Substitutions in a Minibinder Against an Lsr2 Family Protein

The starting design was a 72-residue minibinder that laid its second helix across strand, helix and loop residues of an Lsr2 family protein from Actinomycetota. All structures and binding effects described here were predicted by computation, not measured.

Target sequence: MAQKVNIVLVDDIDGSEATETVTFGLDGTTYEIDLNDKNAAALRDVFSGYVGHARKVGAAPRRARRAAAASSGPSAKEIRDWARSNGHDVPDRGRVSAEVREAYDRAH

Starting design: SNPREVRRLERFLADYNARHRREMAGLFDHIRRKRRRGLPVTEGDFGAVPDALFLHLVVVKAMEKAIARAAQ

Co-folded model of the target and the binder:
């Protein structure tokens, strides 16, 4: 006799039948919870308050990613230190000139 | 099973519960201080307490599920 297996998803809060699995992260760990429609809507309502104050991560615009990559390059201090070691007349602080920055990039 | 992951998650759960208890205790202390001073207690004094209680339960259940999975 053939037997049909039905998998019933159970709401982790109240033990009723769940309709979806919600995934969330907290402090670098991803969690899953199975929820019925009521509890899933309630959780999303709570999260909407926090999401409205948060910065979205991972789907950064292409221009923002390019800017972030540029900012991950050498600091102004590193360029100034290199420039002084290489005979350039630069101040101890403040903005690095385009000419000095270009010289740094050519050497690196 | 992954016993290191179980221990890590159990510590996170314990820390999470301890923070929640401190937050609730702080709220009740705040309310007690207002009452001693003759100040009215308003709906705003409870703030997001209902949402915090629901979120706490969701997070605890999700962490317990993750611990059970790591222990298999």
């Amino acid at each position: 006799m053939a037997q049909k297996v039905n998998i019933v998803l159970v709401d982790d809060i109240d033990g009723s039948e769940a309709t979806e699995t919600v995934t969330f992260g907290l402090d670098g760990t991803t969690y899953e919870i199975d929820l019925n429609d009521k509890n899933a809507a309630a959780l999303r309502d709570v999260f909407s308050g926090y999401v409205g104050h948060a910065r979205k991560v991972g789907a950064a615009p292409r221009r923002a990613r390019r800017a972030a990559a540029a900012s991950s390059g050498p600091s102004a201090k590193e360029i100034r230190d290199w420039a002084r070691s290489n005979g350039h007349d630069v101040p101890d602080r403040g903005r690095v000139s385009a000419e000095v920055r270009e010289a740094y990039d050519r050497a690196h | 099973s992954n016993p290191r992951e179980v221990r890590r998650l159990e510590r996170f759960l314990a820390d999470y519960n301890a923070r929640h208890r401190r937050e609730m205790a702080g709220l009740f202390d705040h309310i007690r201080r207002k009452r001693r001073r003759g100040l009215p207690v308003t709906e705003g004094d409870f703030g997001a307490v209902p949402d915090a209680l629901f979120l706490h339960l969701v997070v605890v259940k999700a962490m317990e599920k993750a611990i059970a999975r790591a222990a298999q």

On helix 2, binder F54 lay against target N39, A42 and L43, and binder L55 against target V46, F47 and Y50. Binder V58 sat among target I13, F24, I33 and L43, while binder A62, M63 and A66 gathered around target Y31. Binder K65 formed salt bridges with target D12 and D34. From helix 1, R8 hydrogen-bonded to target T29 and Y16 rested on target L26. Each mutant was made in the binder and compared with the current lead, initially this design.

1. F12A gave a predicted gain and became the current lead. The helix 1 phenylalanine had only grazed target T29 and Y31, and alanine kept a faint contact with Y31. The bulky ring evidently contributed little, and removing it may have let neighboring side chains settle more easily against the target.

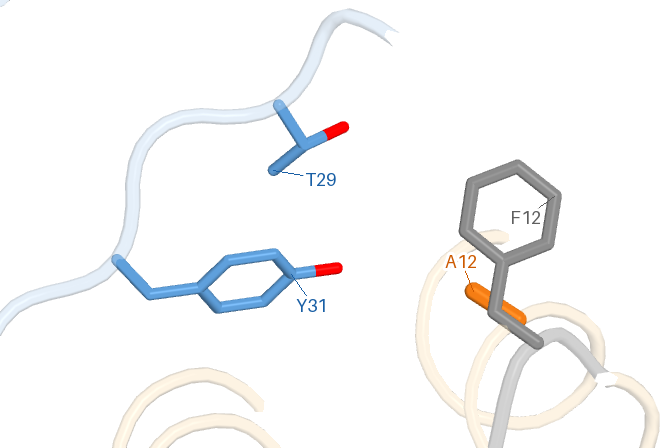
F12A beside target T29 and Y31, with the old side chain in gray, the new one in orange and target residues in blue. Throughout, dashed lines are the polar contacts of just the one model drawn; the text follows the consensus of the predictions, so the two can differ.

2. P50E produced a large predicted loss and was discarded. The proline, in helix 2, had made no lasting contact with the target, yet the mutant could not be placed on the target with confidence. The contacts did not explain this result.

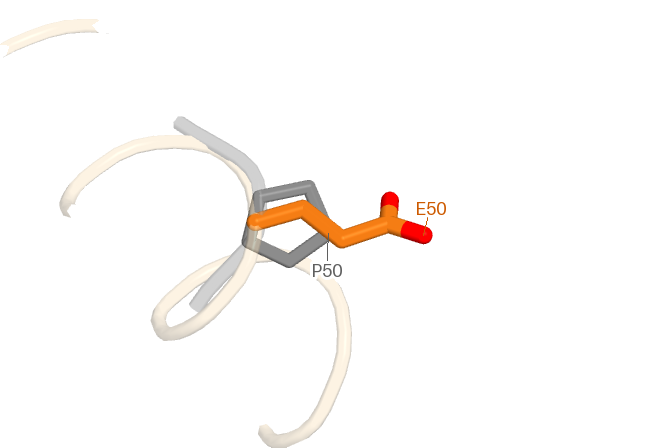
P50E overlaid on the earlier design's pose, with no target residue near enough to draw.

3. K61E was expected to hurt severely, and lysine was retained. In the current lead, this helix 2 residue lay against target I13, whereas the mutant had no reliable binding arrangement. Because target D12 adjoins I13, reversing the charge may have set one carboxylate against another.

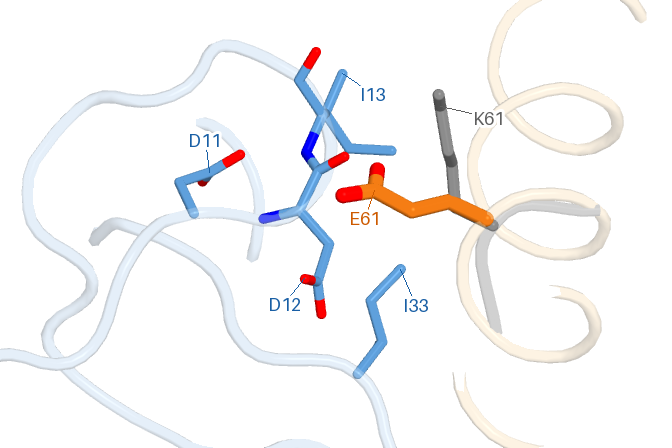
K61E overlaid on the earlier design's pose, with target D11, D12, I13 and I33.

4. A62Q+R69F brought a large predicted loss and was set aside. On helix 2, A62 had fitted against target F24 and Y31, and R69 had formed a salt bridge with target E32. No convincing complex emerged for the mutant. Glutamine may have crowded the two aromatic rings, and phenylalanine could not pair with an acid, but the two effects were not separated.

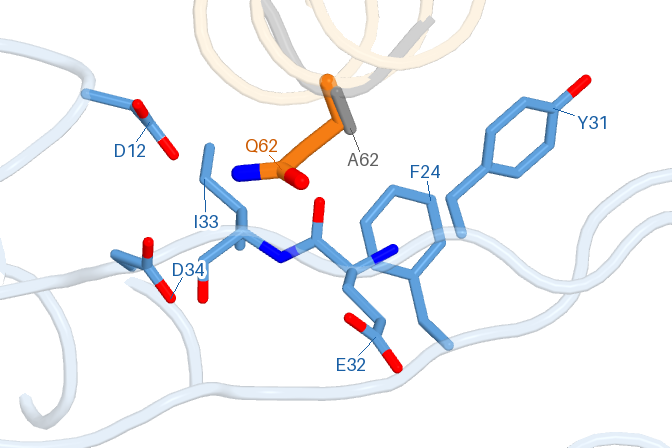
A62Q overlaid on the earlier design's pose, with target residues including F24, Y31 and E32.

5. For L55M+K61W+K65Y, the prediction was a heavy loss, and the current lead stood. Along helix 2, L55 had contacted target V46, F47 and Y50, while binder K61 met target I13 and binder K65 paired with target D12 and D34. The mutant's placement was uncertain. Exchanging two lysines for aromatics near an acidic patch was a plausible cause, although methionine may also have contributed.

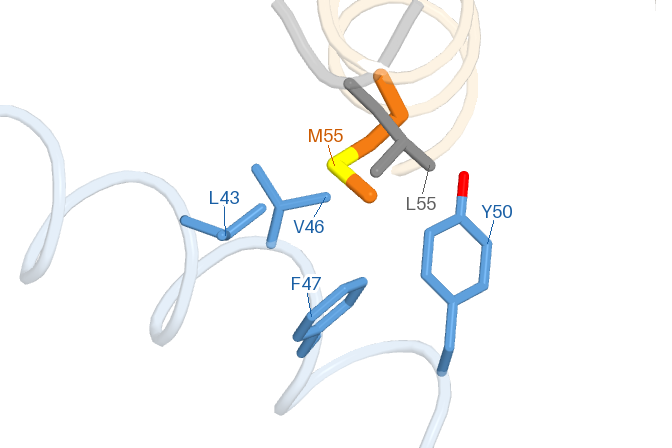
L55M overlaid on the earlier design's pose, with target L43, V46, F47 and Y50.

6. K61R left predicted binding about the same and was not adopted. Arginine rested on target I13 as lysine had. Both offer an aliphatic stem and a positive tip, so the contrast with K61E suggested that charge mattered more here than exact shape.

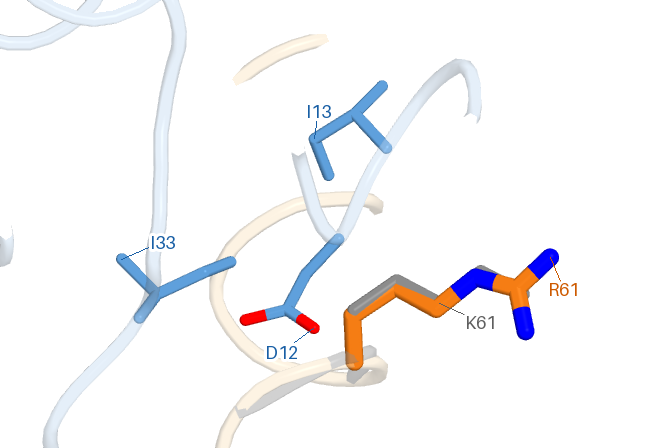
K61R with target D12, I13 and I33.

7. E10Q+R35L was expected to help, and both substitutions joined F12A in the current lead. Neither helix 1 position touched the target consistently, before or after. Removing two charges might have altered the binder's own helical stability, but the contacts offered no explanation, and neither substitution could be credited alone.

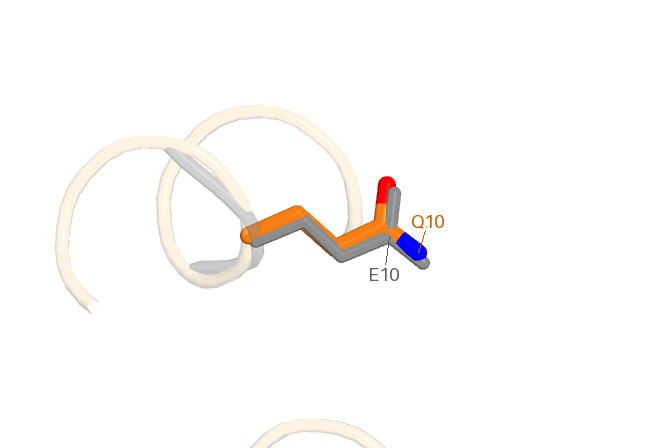
E10Q, with no target residue close enough to show.

8. R22A made no appreciable difference to the prediction, so the current lead was kept. Neither arginine nor alanine engaged the target from this helix 1 site, consistent with a side chain that lay outside the interface.

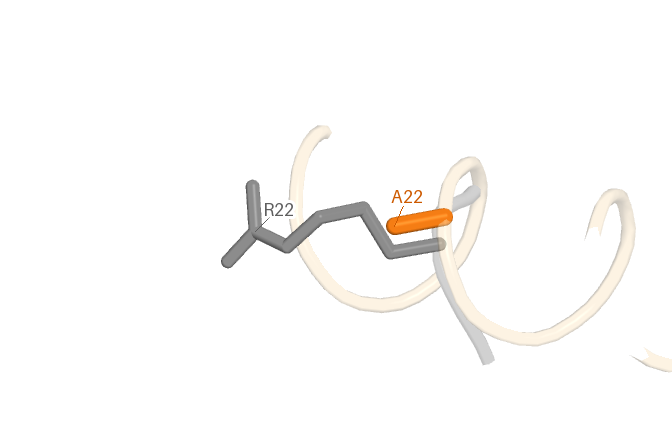
R22A, with no target residue within drawing range.

9. L55V+A66I led to a large predicted loss and was dropped. Both sites lay on helix 2. Valine still met target V46 and Y50 but no longer reached F47, while isoleucine contacted target Y31 as alanine had. Shortening residue 55 may have left a hydrophobic gap, or enlarging residue 66 may have strained the fit. Both new residues are also beta-branched, which generally suits helices less well.

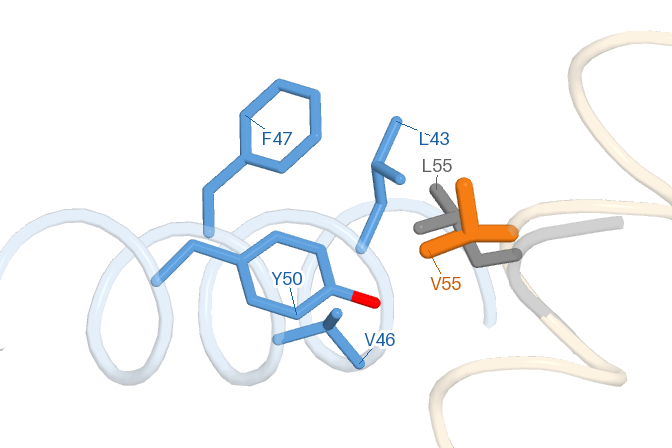
L55V with target L43, V46, F47 and Y50.

10. A14R+R22A+L39K was predicted to be roughly neutral and was not carried forward. Binder positions 14 and 22 in helix 1, and 39 in the loop, had no persistent target contact in either design. The redistributed charges apparently found no partners across the interface.

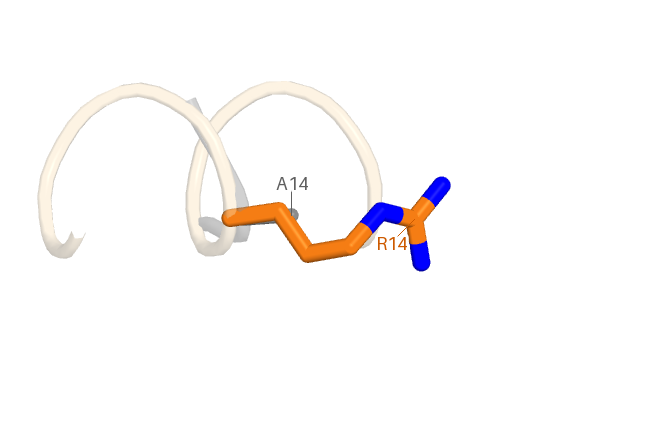
A14R, with the old binder overlaid on the new pose and no target residue near enough to draw.

11. With L13K, expected binding was essentially unchanged, and the current lead remained. This helix 1 position made no stable contact with the target as either leucine or lysine, which probably explained why it accepted such different chemistry.

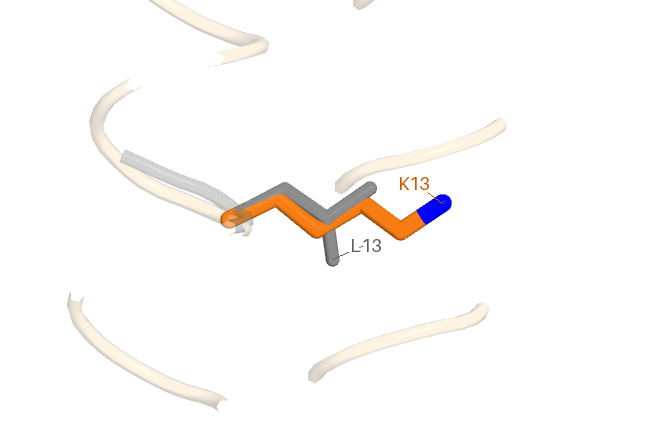
L13K, with no target residue close enough to show.

12. L55N+M63F+R69Y was expected to hurt greatly and was rejected. It altered three helix 2 contacts: L55 with target V46, F47 and Y50, M63 with target Y31, and R69 with target E32. No dependable bound structure was obtained. A polar amide on a hydrophobic patch, a rigid ring replacing flexible methionine and a missing salt bridge were all possible causes.

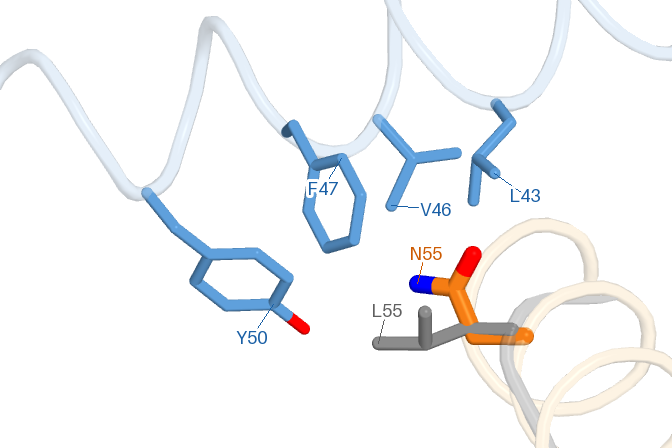
L55N overlaid on the earlier design's pose, with target L43, V46, F47 and Y50.

13. Y16T+L55I yielded neither a clear predicted gain nor a loss, and was not kept. On helix 1, threonine gave up the tyrosine's contact with target L26. On helix 2, isoleucine held target V46 and F47 but lost Y50. Elsewhere, binder V58 picked up target F24, and binder K61 picked up target D12. Comparison with mutant 9 suggested that reaching F47 mattered more than reaching Y50, although each mutant carried a second substitution.

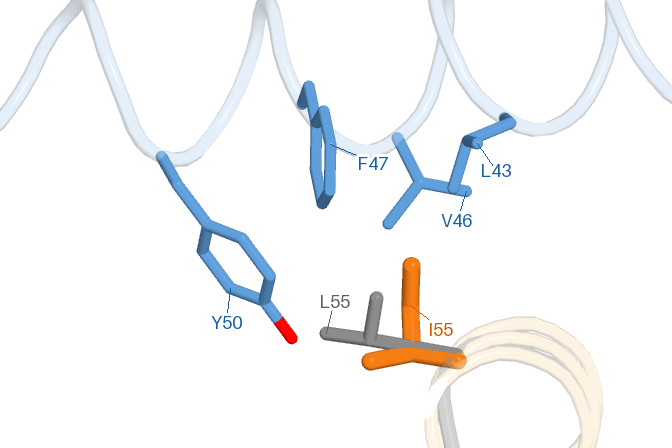
L55I with target L43, V46, F47 and Y50.

14. M63L caused a large predicted loss, so methionine stayed. Leucine still touched target Y31 from helix 2, but binder A66 lost its contact with that ring, while binder V58 gained one with target F24. The shorter, branched side chain may have changed how the helix sat over Y31. Hydrophobicity alone was apparently not enough at this position.

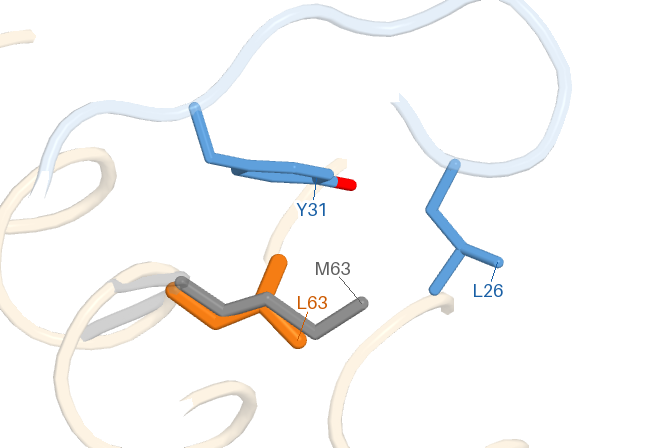
M63L with target L26 and Y31.

15. A14R+L39K+P50E gave a predicted gain, and all three substitutions entered the current lead. The sites, in helix 1, the loop and helix 2 respectively, lacked sustained target contacts before and after, leaving the gain unexplained. A14R and L39K had been neutral alongside R22A, and P50E alone had caused a large predicted loss in an earlier lead. The effect of the glutamate therefore seemed to depend on the rest of the binder sequence.

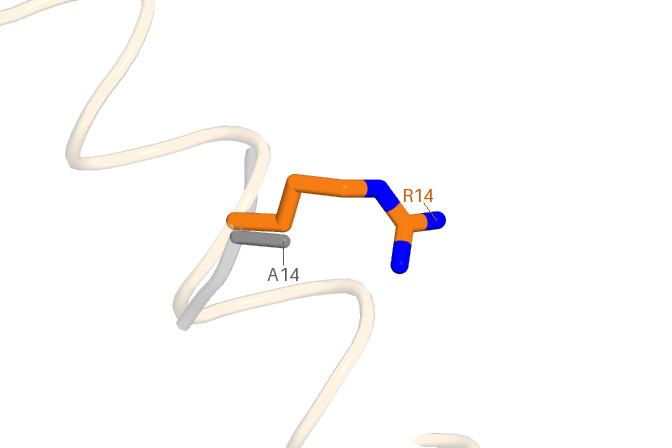
A14R, with no target residue within drawing range.

16. L9N+F54D resulted in a large predicted loss and was discarded. On helix 2, F54 had covered target N39, A42 and L43, whereas aspartate merely brushed V46. On helix 1, asparagine lost the light contacts of L9 with target T29 and Y31, and the hydrogen bond from binder R8 to T29 also disappeared. Replacing an aromatic ring with a short, charged group on a largely nonpolar surface was a likely cause, although the share due to L9N was unknown.

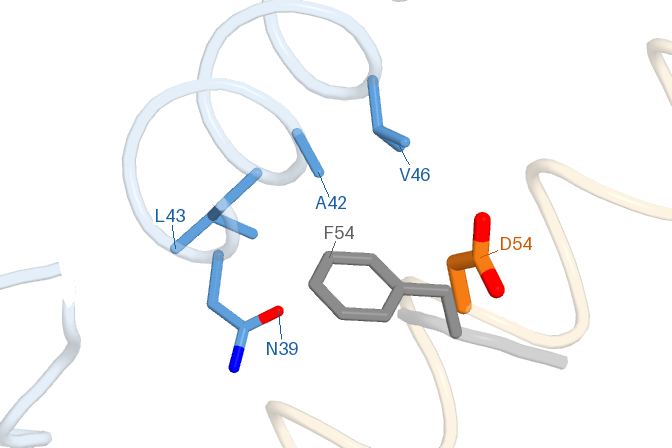
F54D with target N39, A42, L43 and V46.

The best design overall was mutant 15, which carried E10Q+F12A+A14R+R35L+L39K+P50E and showed a large predicted gain over the start.

Final design: SNPREVRRLQRALRDYNARHRREMAGLFDHIRRKLRRGKPVTEGDFGAVEDALFLHLVVVKAMEKAIARAAQ

Its interface was modelled with confidence, retained most of the original contacts and included a salt bridge from binder R19 to target D27. None of the substituted residues was a main contact.

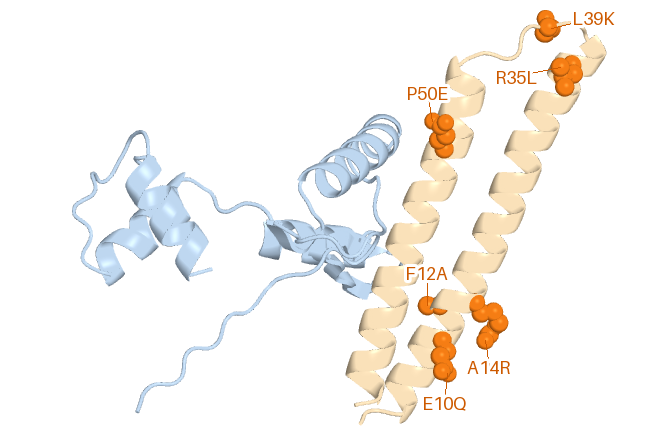
The final complex, with the target in pale blue, the binder in pale orange and side chains that differ from the start as orange spheres.

For this target, the predictions favored a helix with a closely fitted hydrophobic face. Its main features were an aromatic residue at binder position 54 against target A42 and L43, and leucine or possibly isoleucine at 55 reaching target V46 and F47. Aliphatic residues at binder positions 57 to 59 covered target I13, F24 and I33. Around target Y31, the preferred arrangement was methionine at binder position 63, with small alanines at 12, 62 and 66. Near the acidic target residues D12 and D34, the predictions favored lysine or arginine at binder position 61 and the original lysine at 65. Binder R8, Y16 and R19 added contacts from helix 1.

The clearest substitutions to avoid were glutamate at 61 and leucine at 63. Evidence from combined substitutions also argued, less directly, against polar residues at 54 or 55, valine at 55, added bulk at 62 or 66, and aromatics in place of the basic residues at 61, 65 and 69. The predicted gains came from keeping the binding face intact and changing residues at or beyond its edge.